A phenylalanine sits in a loop of this putative archaeal S-adenosylmethionine-dependent methyltransferase, next to a second phenylalanine, and the starting design, a 74-residue minibinder, laid both of its helices against the pair. All structures and binding effects described here came from computer models and their scoring, not from measurement.

Target sequence: MAITFGTLQIEVDPTVYEPAEDSFLLATYASSLAGRILDIGTGSGIVALSAAYAGPRNEVIGVDINPAAVACAKKNAKLNHITNAEFRESDLFSGVSGQFDAILFNPPYLPTTREERLKAAQENAAYDGGYSGMEVFYRFAGDVSRYLPSGGRVGVIATSLKDGIGHSLSQLRQSVGIASVVAQEDFFFEKIALVEAIKP

Starting binder: MLSESEKAFLEFMQDLKDAFEKAIDEIQDKIDSAGDPESLKKLKKLKEEAKKQYVRRAENYRKKHEILSELPEE

A model of the two together, with the target as the first chain:
């Protein structure tokens, strides 16, 4: 499967999430960022590559737990002649170190393993037990502040289903800083929002 | 026998379907009370657009779930 996003050519294997409205919303946001940028759940790499292409001086790192996604993103970087983006396997932050001026995450709105749910509860004291598909997001939120400098920002995709936008705002306000919806895509029955939080 | 993961996914998909059906019912109520041909034409187009959006959104969620279900848990 191949798609075009701006000037980018993105090829996607069947085992990798195909870019959709959520991906495009986050990729557009990413194209406005500067500095050292982390894209968690990079998939095809479209978000990371958008940041890298738009800002040639950016240092972009894309990570994914799925090794097929990492291979796909590396192929797409080569296809687009992008050299300021690196891709590696990681479970959230496990494969990275240091701090990032911006951290991007399009969380899977999917049930996680029982072990991941328990870990999220332990690592995030403010974990409110939200809807069952949000466990990975809560693990992310519990750790993210450690990887942000003052003034650093987070961009997270959230769905309106099960009050997911409200839960994301609340959690990021608690664990990071000032948070707001900065972009959204409306459907007749659902909203997909980009929630931005800025660390003071 | 469905796993906890499959049960939670099906519940999420049911919520998406319920939201879609509510939107369709609201459009249909307007269709049923439309008094002029131009309003009726517009409303039927909106109904078809909502259906197309639902199919696309549901497929995206199903595909995302399918990919993650094939990954090793550890």

The pair is the target's F188 and F189. Nearby lie its acidic E21 and E190, while its Y17 and the stretch from P108 to P111 form another part of the site. Each mutant was made from the best design so far and compared with it, and every change refers to the binder.

## Mutant 1: E49->G, Y61->L

In the second helix, E49 rested on the target's F188, and Y61 lay against its E190 and hydrogen-bonded to it. Predicted affinity decreased sharply. G49 made no lasting contact, and L61 touched the target's L110 instead. Leucine cannot replace the hydroxyl's bond and glycine tends to loosen helices, so either change could have been costly.

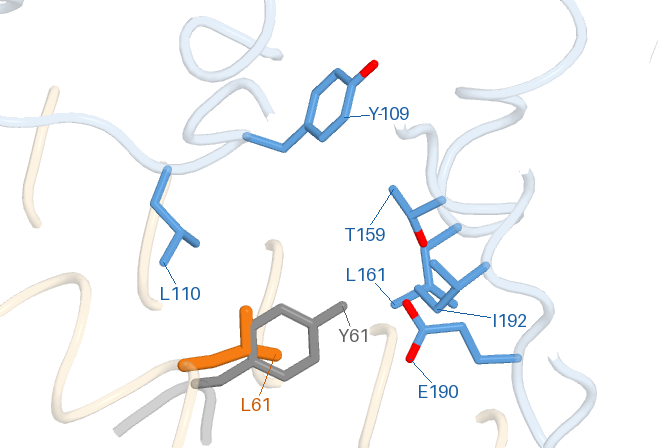
Y61->L near the target's L110 and E190, with the old side chain gray, the new one orange and target residues blue. In every panel, a dashed line is a polar contact in that particular model; only those that persist from model to model count as bonds in the text.

## Mutant 2: I27->V, Y61->S

Y61 was replaced again, along with I27, a first-helix contact for the target's F188. This mutant was expected to be a much weaker binder. V27 still touched F188, but S61 lost hold of the target and the binder shifted. Serine has a hydroxyl, yet is probably too short to deliver it to E190.

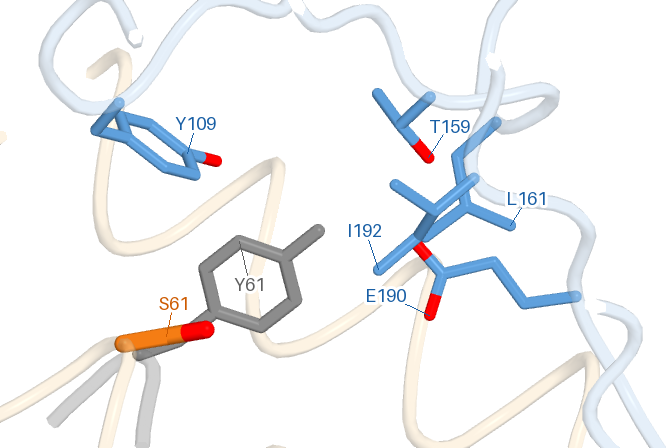
Y61->S with the target's T159, L161 and E190.

## Mutant 3: R57->W, I67->K

R57 formed salt bridges with the target's E21 and E190 and lay along its F187, F189 and I192, while I67 touched the target's T15 and V16. The pair was predicted to be harmful. W57 kept the hydrophobic contacts and hydrogen-bonded to E190, but K67 moved to the target's Y17 and the binder repositioned. Losing a positive charge beside two acids may have contributed.

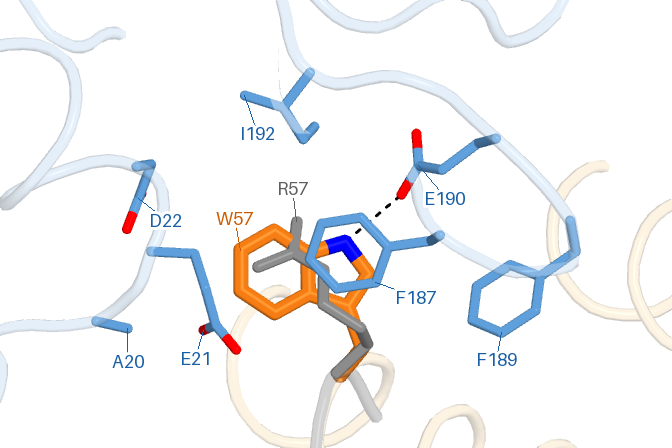
R57->W among the target's E21, F187, F189, E190 and I192.

## Mutant 4: S5->E, K64->Q

S5, early in the first helix, only grazed the target's P111. K64 touched its Y17, P108 and L110 and paired with its D22. Predicted affinity increased, and this became the best design so far. E5 leaned on P111, formed a salt bridge with the target's R117 in place of the binder's E4, and hydrogen-bonded to the backbone of the target's R114. Q64 traded its salt bridge for a bond to the target's Y109 backbone. Either new backbone bond may have helped.

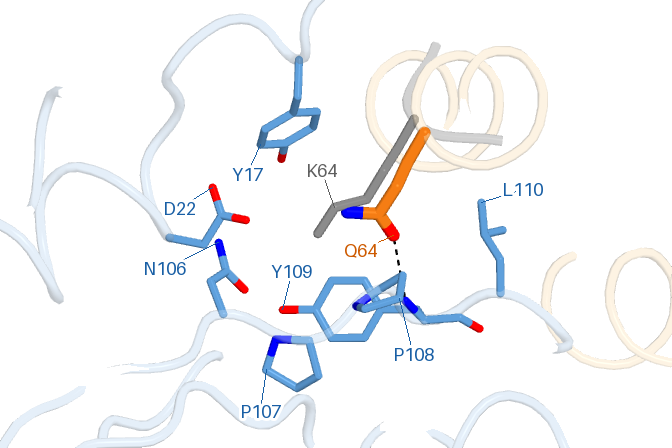
K64->Q beside the target's Y17, D22, P108 and Y109.

## Mutant 5: A19->Q, Q53->R, K63->M, L71->Y

A19 touched the target's F189, and Q53 lay along its F187 to F189, hydrogen-bonding to the F188 backbone. K63 brushed the target's P14, and L71 met its N66. The mutant was far inferior by the score. Q19, M63 and Y71 all found additional partners, but R53 lost F188 and the backbone bond. That loss is a plausible cause, though four changes cannot be separated.

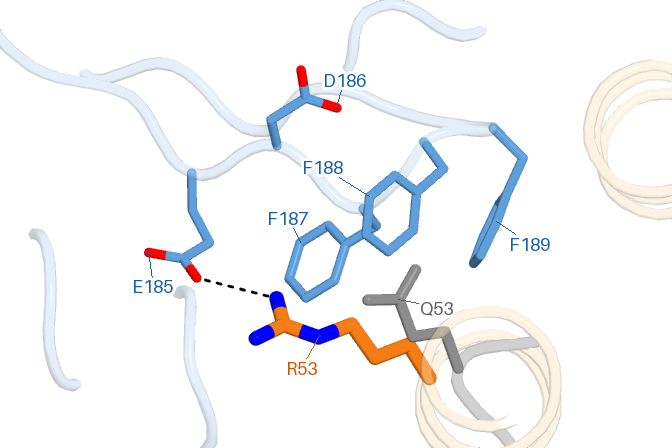
Q53->R beside the target's F187, F188 and F189.

## Mutant 6: E11->K, F12->R, L16->F, E49->K

F12 contacted the target's Y109, T159, L161 and K162, and L16 sat against its L161 and F189. E11 skimmed the target's K162, and E49 touched its F188. Binding was predicted to be much worse, and the model could not place the binder reliably. Adding positive charge near K162 and crowding the hydrophobic patch are both possible explanations.

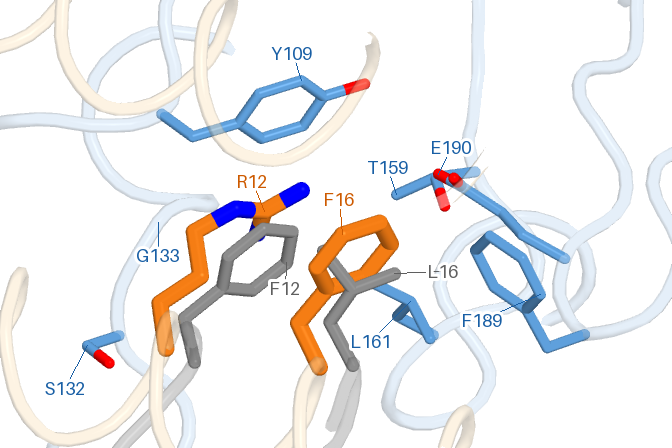
F12->R and L16->F with the target's Y109, L161 and F189.

## Mutant 7: A19->V, R57->E

A19 bordered the target's F189, while R57 spanned its F187, F189 and I192 and paired with its E190. These changes were predicted to be very harmful, and no dependable binding position emerged. A glutamate facing the target's E21 and E190 would likely be repelled, although valine may also have fitted poorly.

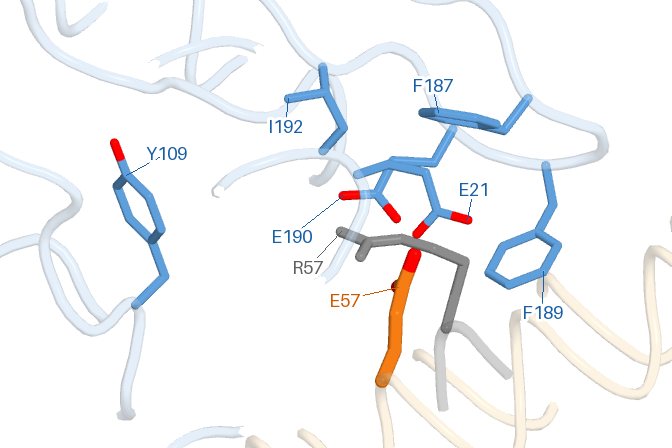
R57->E near the target's E21, F189 and E190.

## Mutant 8: A19->Q, A50->M

Two small residues flanked the target's aromatic pair, A19 at F189 and A50 at F188. The mutant was expected to be a weaker binder. Q19 added the target's L161 and M50 reached both rings, but the binder's A23 and I27 lost F188. The extra bulk may have displaced the neighbors that cradled that ring.

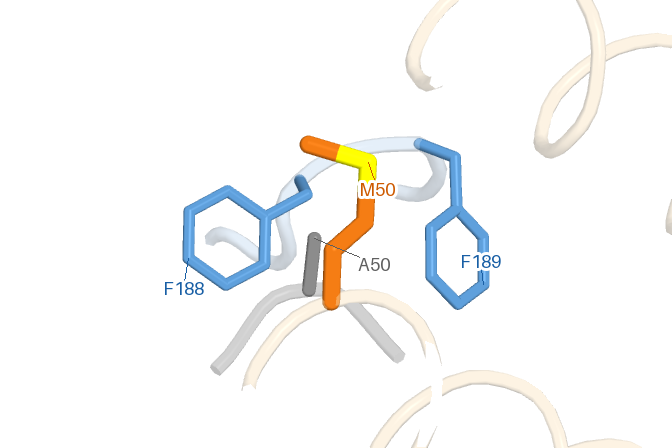
A50->M against the target's F188 and F189.

## Mutant 9: E5->L, F20->L, R56->K, R57->G

E5 held the target's P111, R114 and R117, and the binder's F20 touched the target's F189. R56 and R57 paired with the target's E21 and E190, respectively. Predicted affinity decreased steeply, and the binder's placement became uncertain. Glycine removed the whole side chain at 57, a likely cost, but the other changes may have added to it.

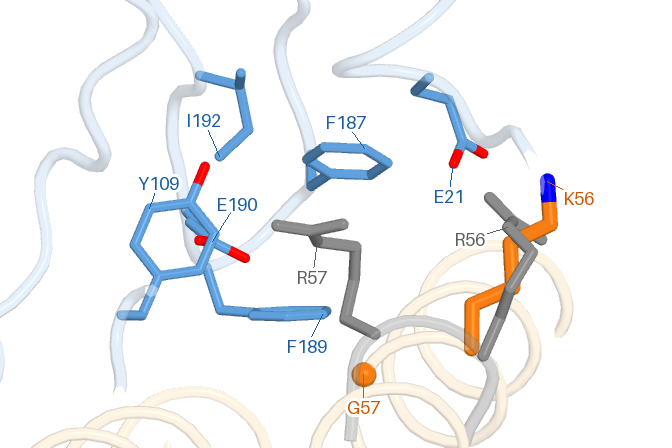
R57->G and R56->K, overlaid on the earlier design's pose, near the target's E21, F189 and E190.

## Mutant 10: A8->S, Y54->W, R57->K, E74->L

A8 lightly touched the target's P111, Y54 met its F189, and R57 joined the hydrophobic patch to its E190. The terminal E74 lay near the target's acidic D91 and E116. By the score, the result was greatly inferior. S8 and W54 kept their contacts, and L74 had none that persisted. K57 retained the salt bridge but lost the target's F187 and I192, suggesting that charge alone did not substitute for arginine's broad, flat end.

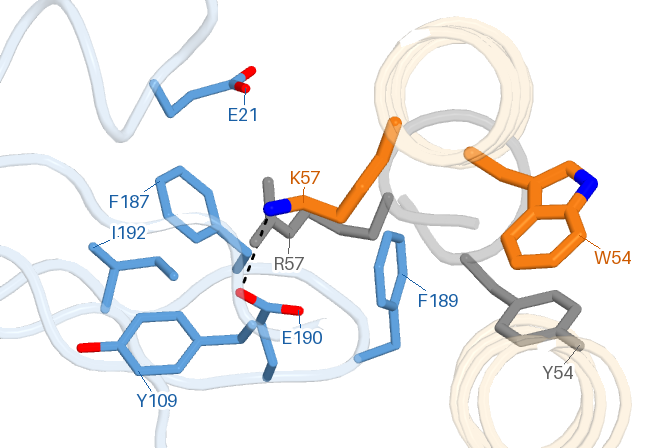
R57->K and Y54->W with the target's F187, F189, E190 and I192.

## Mutant 11: F20->W, N60->V

The binder's F20 rested on the target's F189, while N60 made only glancing contact with the target's Y17, A20 and E21. The mutant was predicted to bind worse. W20 stayed on F189, and V60 settled against Y17 and A20. Elsewhere, the binder's D15 lost its salt bridge to the target's K162 but bonded to its backbone. These contacts offer no clear explanation.

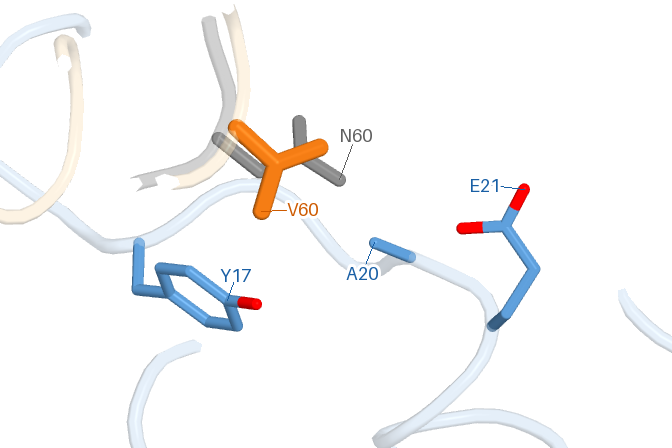
N60->V beside the target's Y17, A20 and E21.

## Mutant 12: E4->P, L46->Q

E4 now scarcely reached the target's R117, and L46 touched its F188. The pair was predicted to be helpful and was carried forward. P4 made no consistent contact, Q46 stayed on F188, and E5 lost its salt bridge to R117, so the contacts do not account for the gain. Proline is often well suited to the first turn of a helix, which might have mattered.

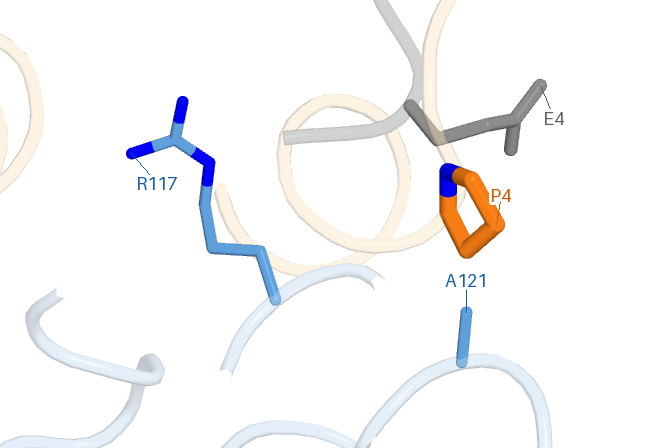
E4->P near the target's R117 and A121.

## Mutant 13: F9->H, F12->L, A19->N, P72->L

F9 touched the target's Y109, F12 its Y131, T159 and L161, and A19 its F189. P72, late in the second helix, had no regular partner. This mutant was superior by the score and became the best design so far.

H9 left the interface, L12 sat on Y109 and L161, and L72 reached the target's L110. N19 kept touching F189 and hydrogen-bonded to its backbone, which the longer glutamine had not done. Y61 also gained a bond to the target's T159. The new bonds and the leucine contact could all have contributed.

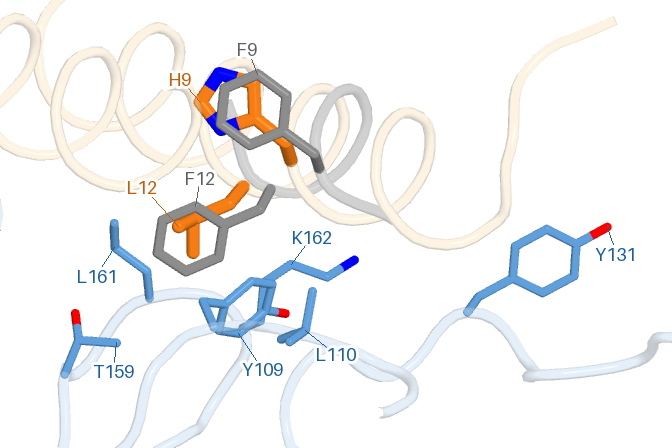
F12->L and F9->H with the target's Y109, Y131, T159 and L161.

## Mutant 14: E5->Y, L16->I, R56->H, Y61->N

E5 lay on the target's L110 and P111, and L16 on its L161 and F189. R56 paired with the target's E21, and Y61 bonded to its T159 and E190. A much weaker binder was expected from these changes. Y5 kept its contacts, but I16 lost F189, H56 made only a hydrogen bond to E21, and N61 no longer reached the target. N19 lost its backbone bond too. As before, a shorter residue at 61 seemed unable to do tyrosine's job.

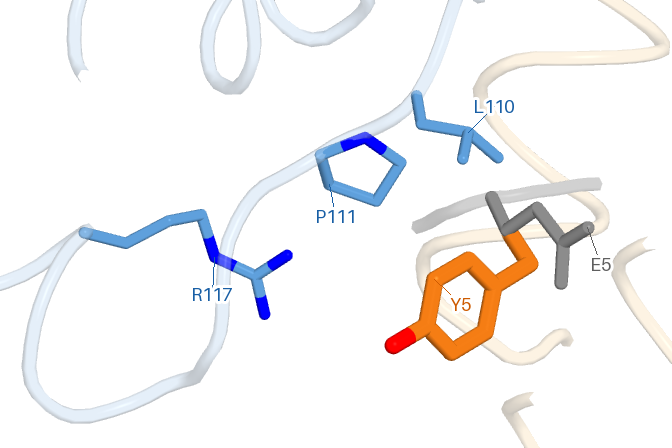
E5->Y beside the target's L110, P111 and R117.

## Mutant 15: N60->T, L68->Y

N60 now hydrogen-bonded to the target's Y17, and L68 touched its P108. The changes were predicted to be harmless but no improvement, and were not kept. T60 touched Y17 without the bond, while Y68 added the target's L110. A small loss and a small gain may have cancelled, or neither mattered much.

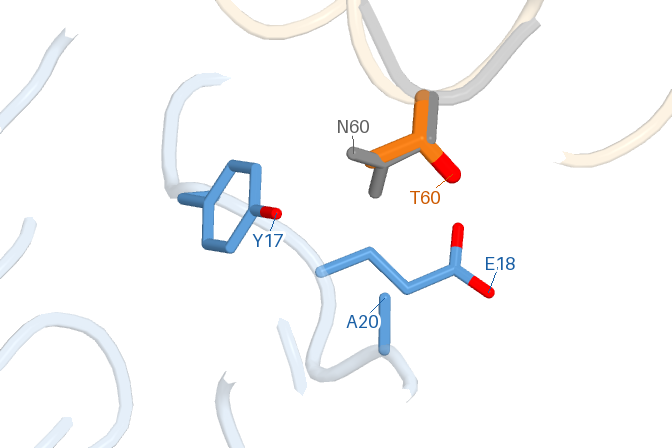
N60->T with the target's Y17, E18 and A20.

## Mutant 16: E38->K, H65->F

Neither E38 nor H65, both in the second helix, held a steady contact with the target. Predicted affinity stayed about the same, so the best design so far remained. K38 stayed clear of the target, and F65 reached its L110, but the binder's Y61 lost its bond to the target's T159. Small rearrangements may have offset the new hydrophobic contact.

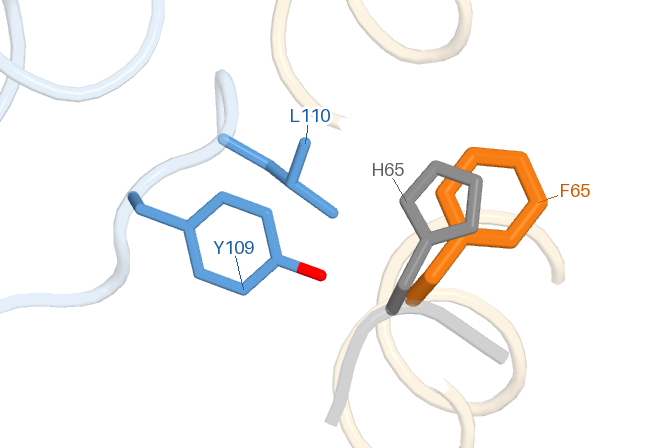
H65->F next to the target's Y109 and L110.

## Mutant 17: A8->V, L16->N

In the first helix, A8 sat on the target's P111, and L16 between its L161 and F189. The mutant was predicted to bind far worse. V8 moved to the target's Y131 and G133, and the binder's L68 and L72 lost their contacts. N16 kept leucine's partners, but a polar amide probably suited those greasy side chains poorly. Valine's bulk may also have nudged the helix.

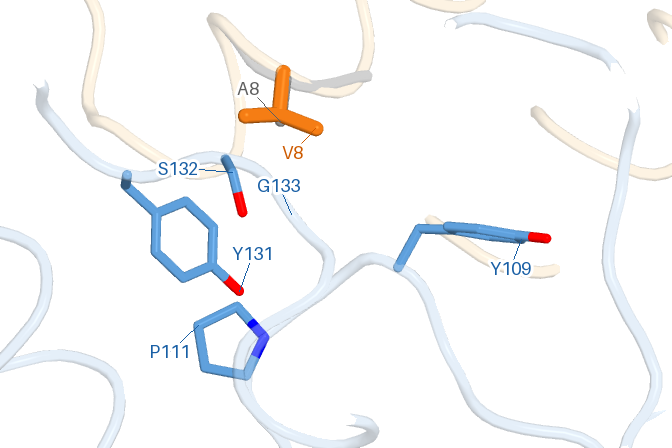
A8->V near the target's P111, Y131 and G133.

## Mutant 18: R56->H, R57->M

R56 formed a salt bridge with the target's E21, and R57 formed one with its E190 while covering its F187, F189 and I192. Predicted affinity decreased greatly. H56 hydrogen-bonded to E21, and M57 touched F187, F189 and E190, but both salt bridges were gone. Contact without charge appeared insufficient at this acidic spot.

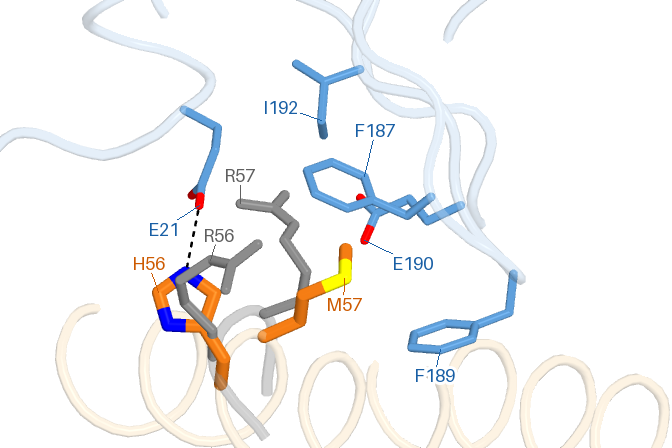
R57->M and R56->H with the target's E21, F187, F189 and E190.

## The final design and what the predictions favor

Mutant 13 was the best overall, carrying E4->P, S5->E, F9->H, F12->L, A19->N, L46->Q, K64->Q and P72->L. It was predicted to bind far better than the starting design, with a confidently modelled interface.

Final binder: MLSPEEKAHLELMQDLKDNFEKAIDEIQDKIDSAGDPESLKKLKKQKEEAKKQYVRRAENYRKQHEILSELLEE

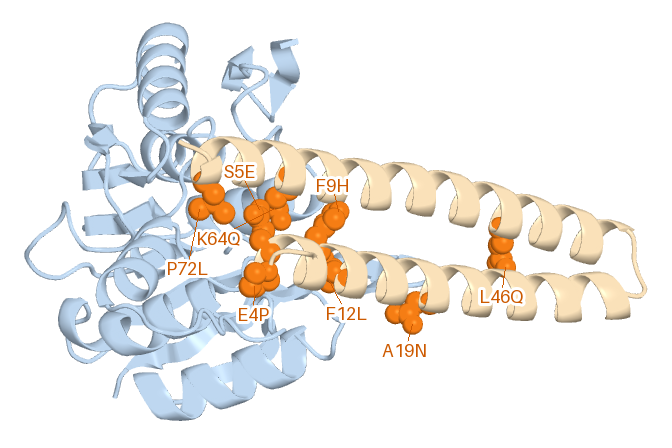
The final complex, with the target pale blue, the binder pale orange and side chains that differ from the start as orange spheres.

Every mutant combined changes, so recurring patterns are the firmest guide. The predictions favored arginine at binder position 57, where one side chain paired with the target's E190 and covered its F187, F189 and I192. They also favored tyrosine at 61, long enough to bond to the target's T159 and E190, and leucine at 16, between its L161 and F189. Every mutant that replaced one of these scored worse. R56, facing the target's E21, was likewise never replaced without a loss, though always alongside a change at 57 or 61.

Around the target's F188 and F189, the preferred designs kept the binder's A23 and A50 small, retained F20, I27 and Y54 against the rings, and used the amides of N19 and Q53 to bond to the backbone. Along the target's P108 to P111, they had E5, A8 and leucines at 12, 68 and 72. The predictions argue against acidic or uncharged residues at 57, shorter ones at 61, polar ones at 16 and added bulk beside F188, even when a larger side chain touches more of the target.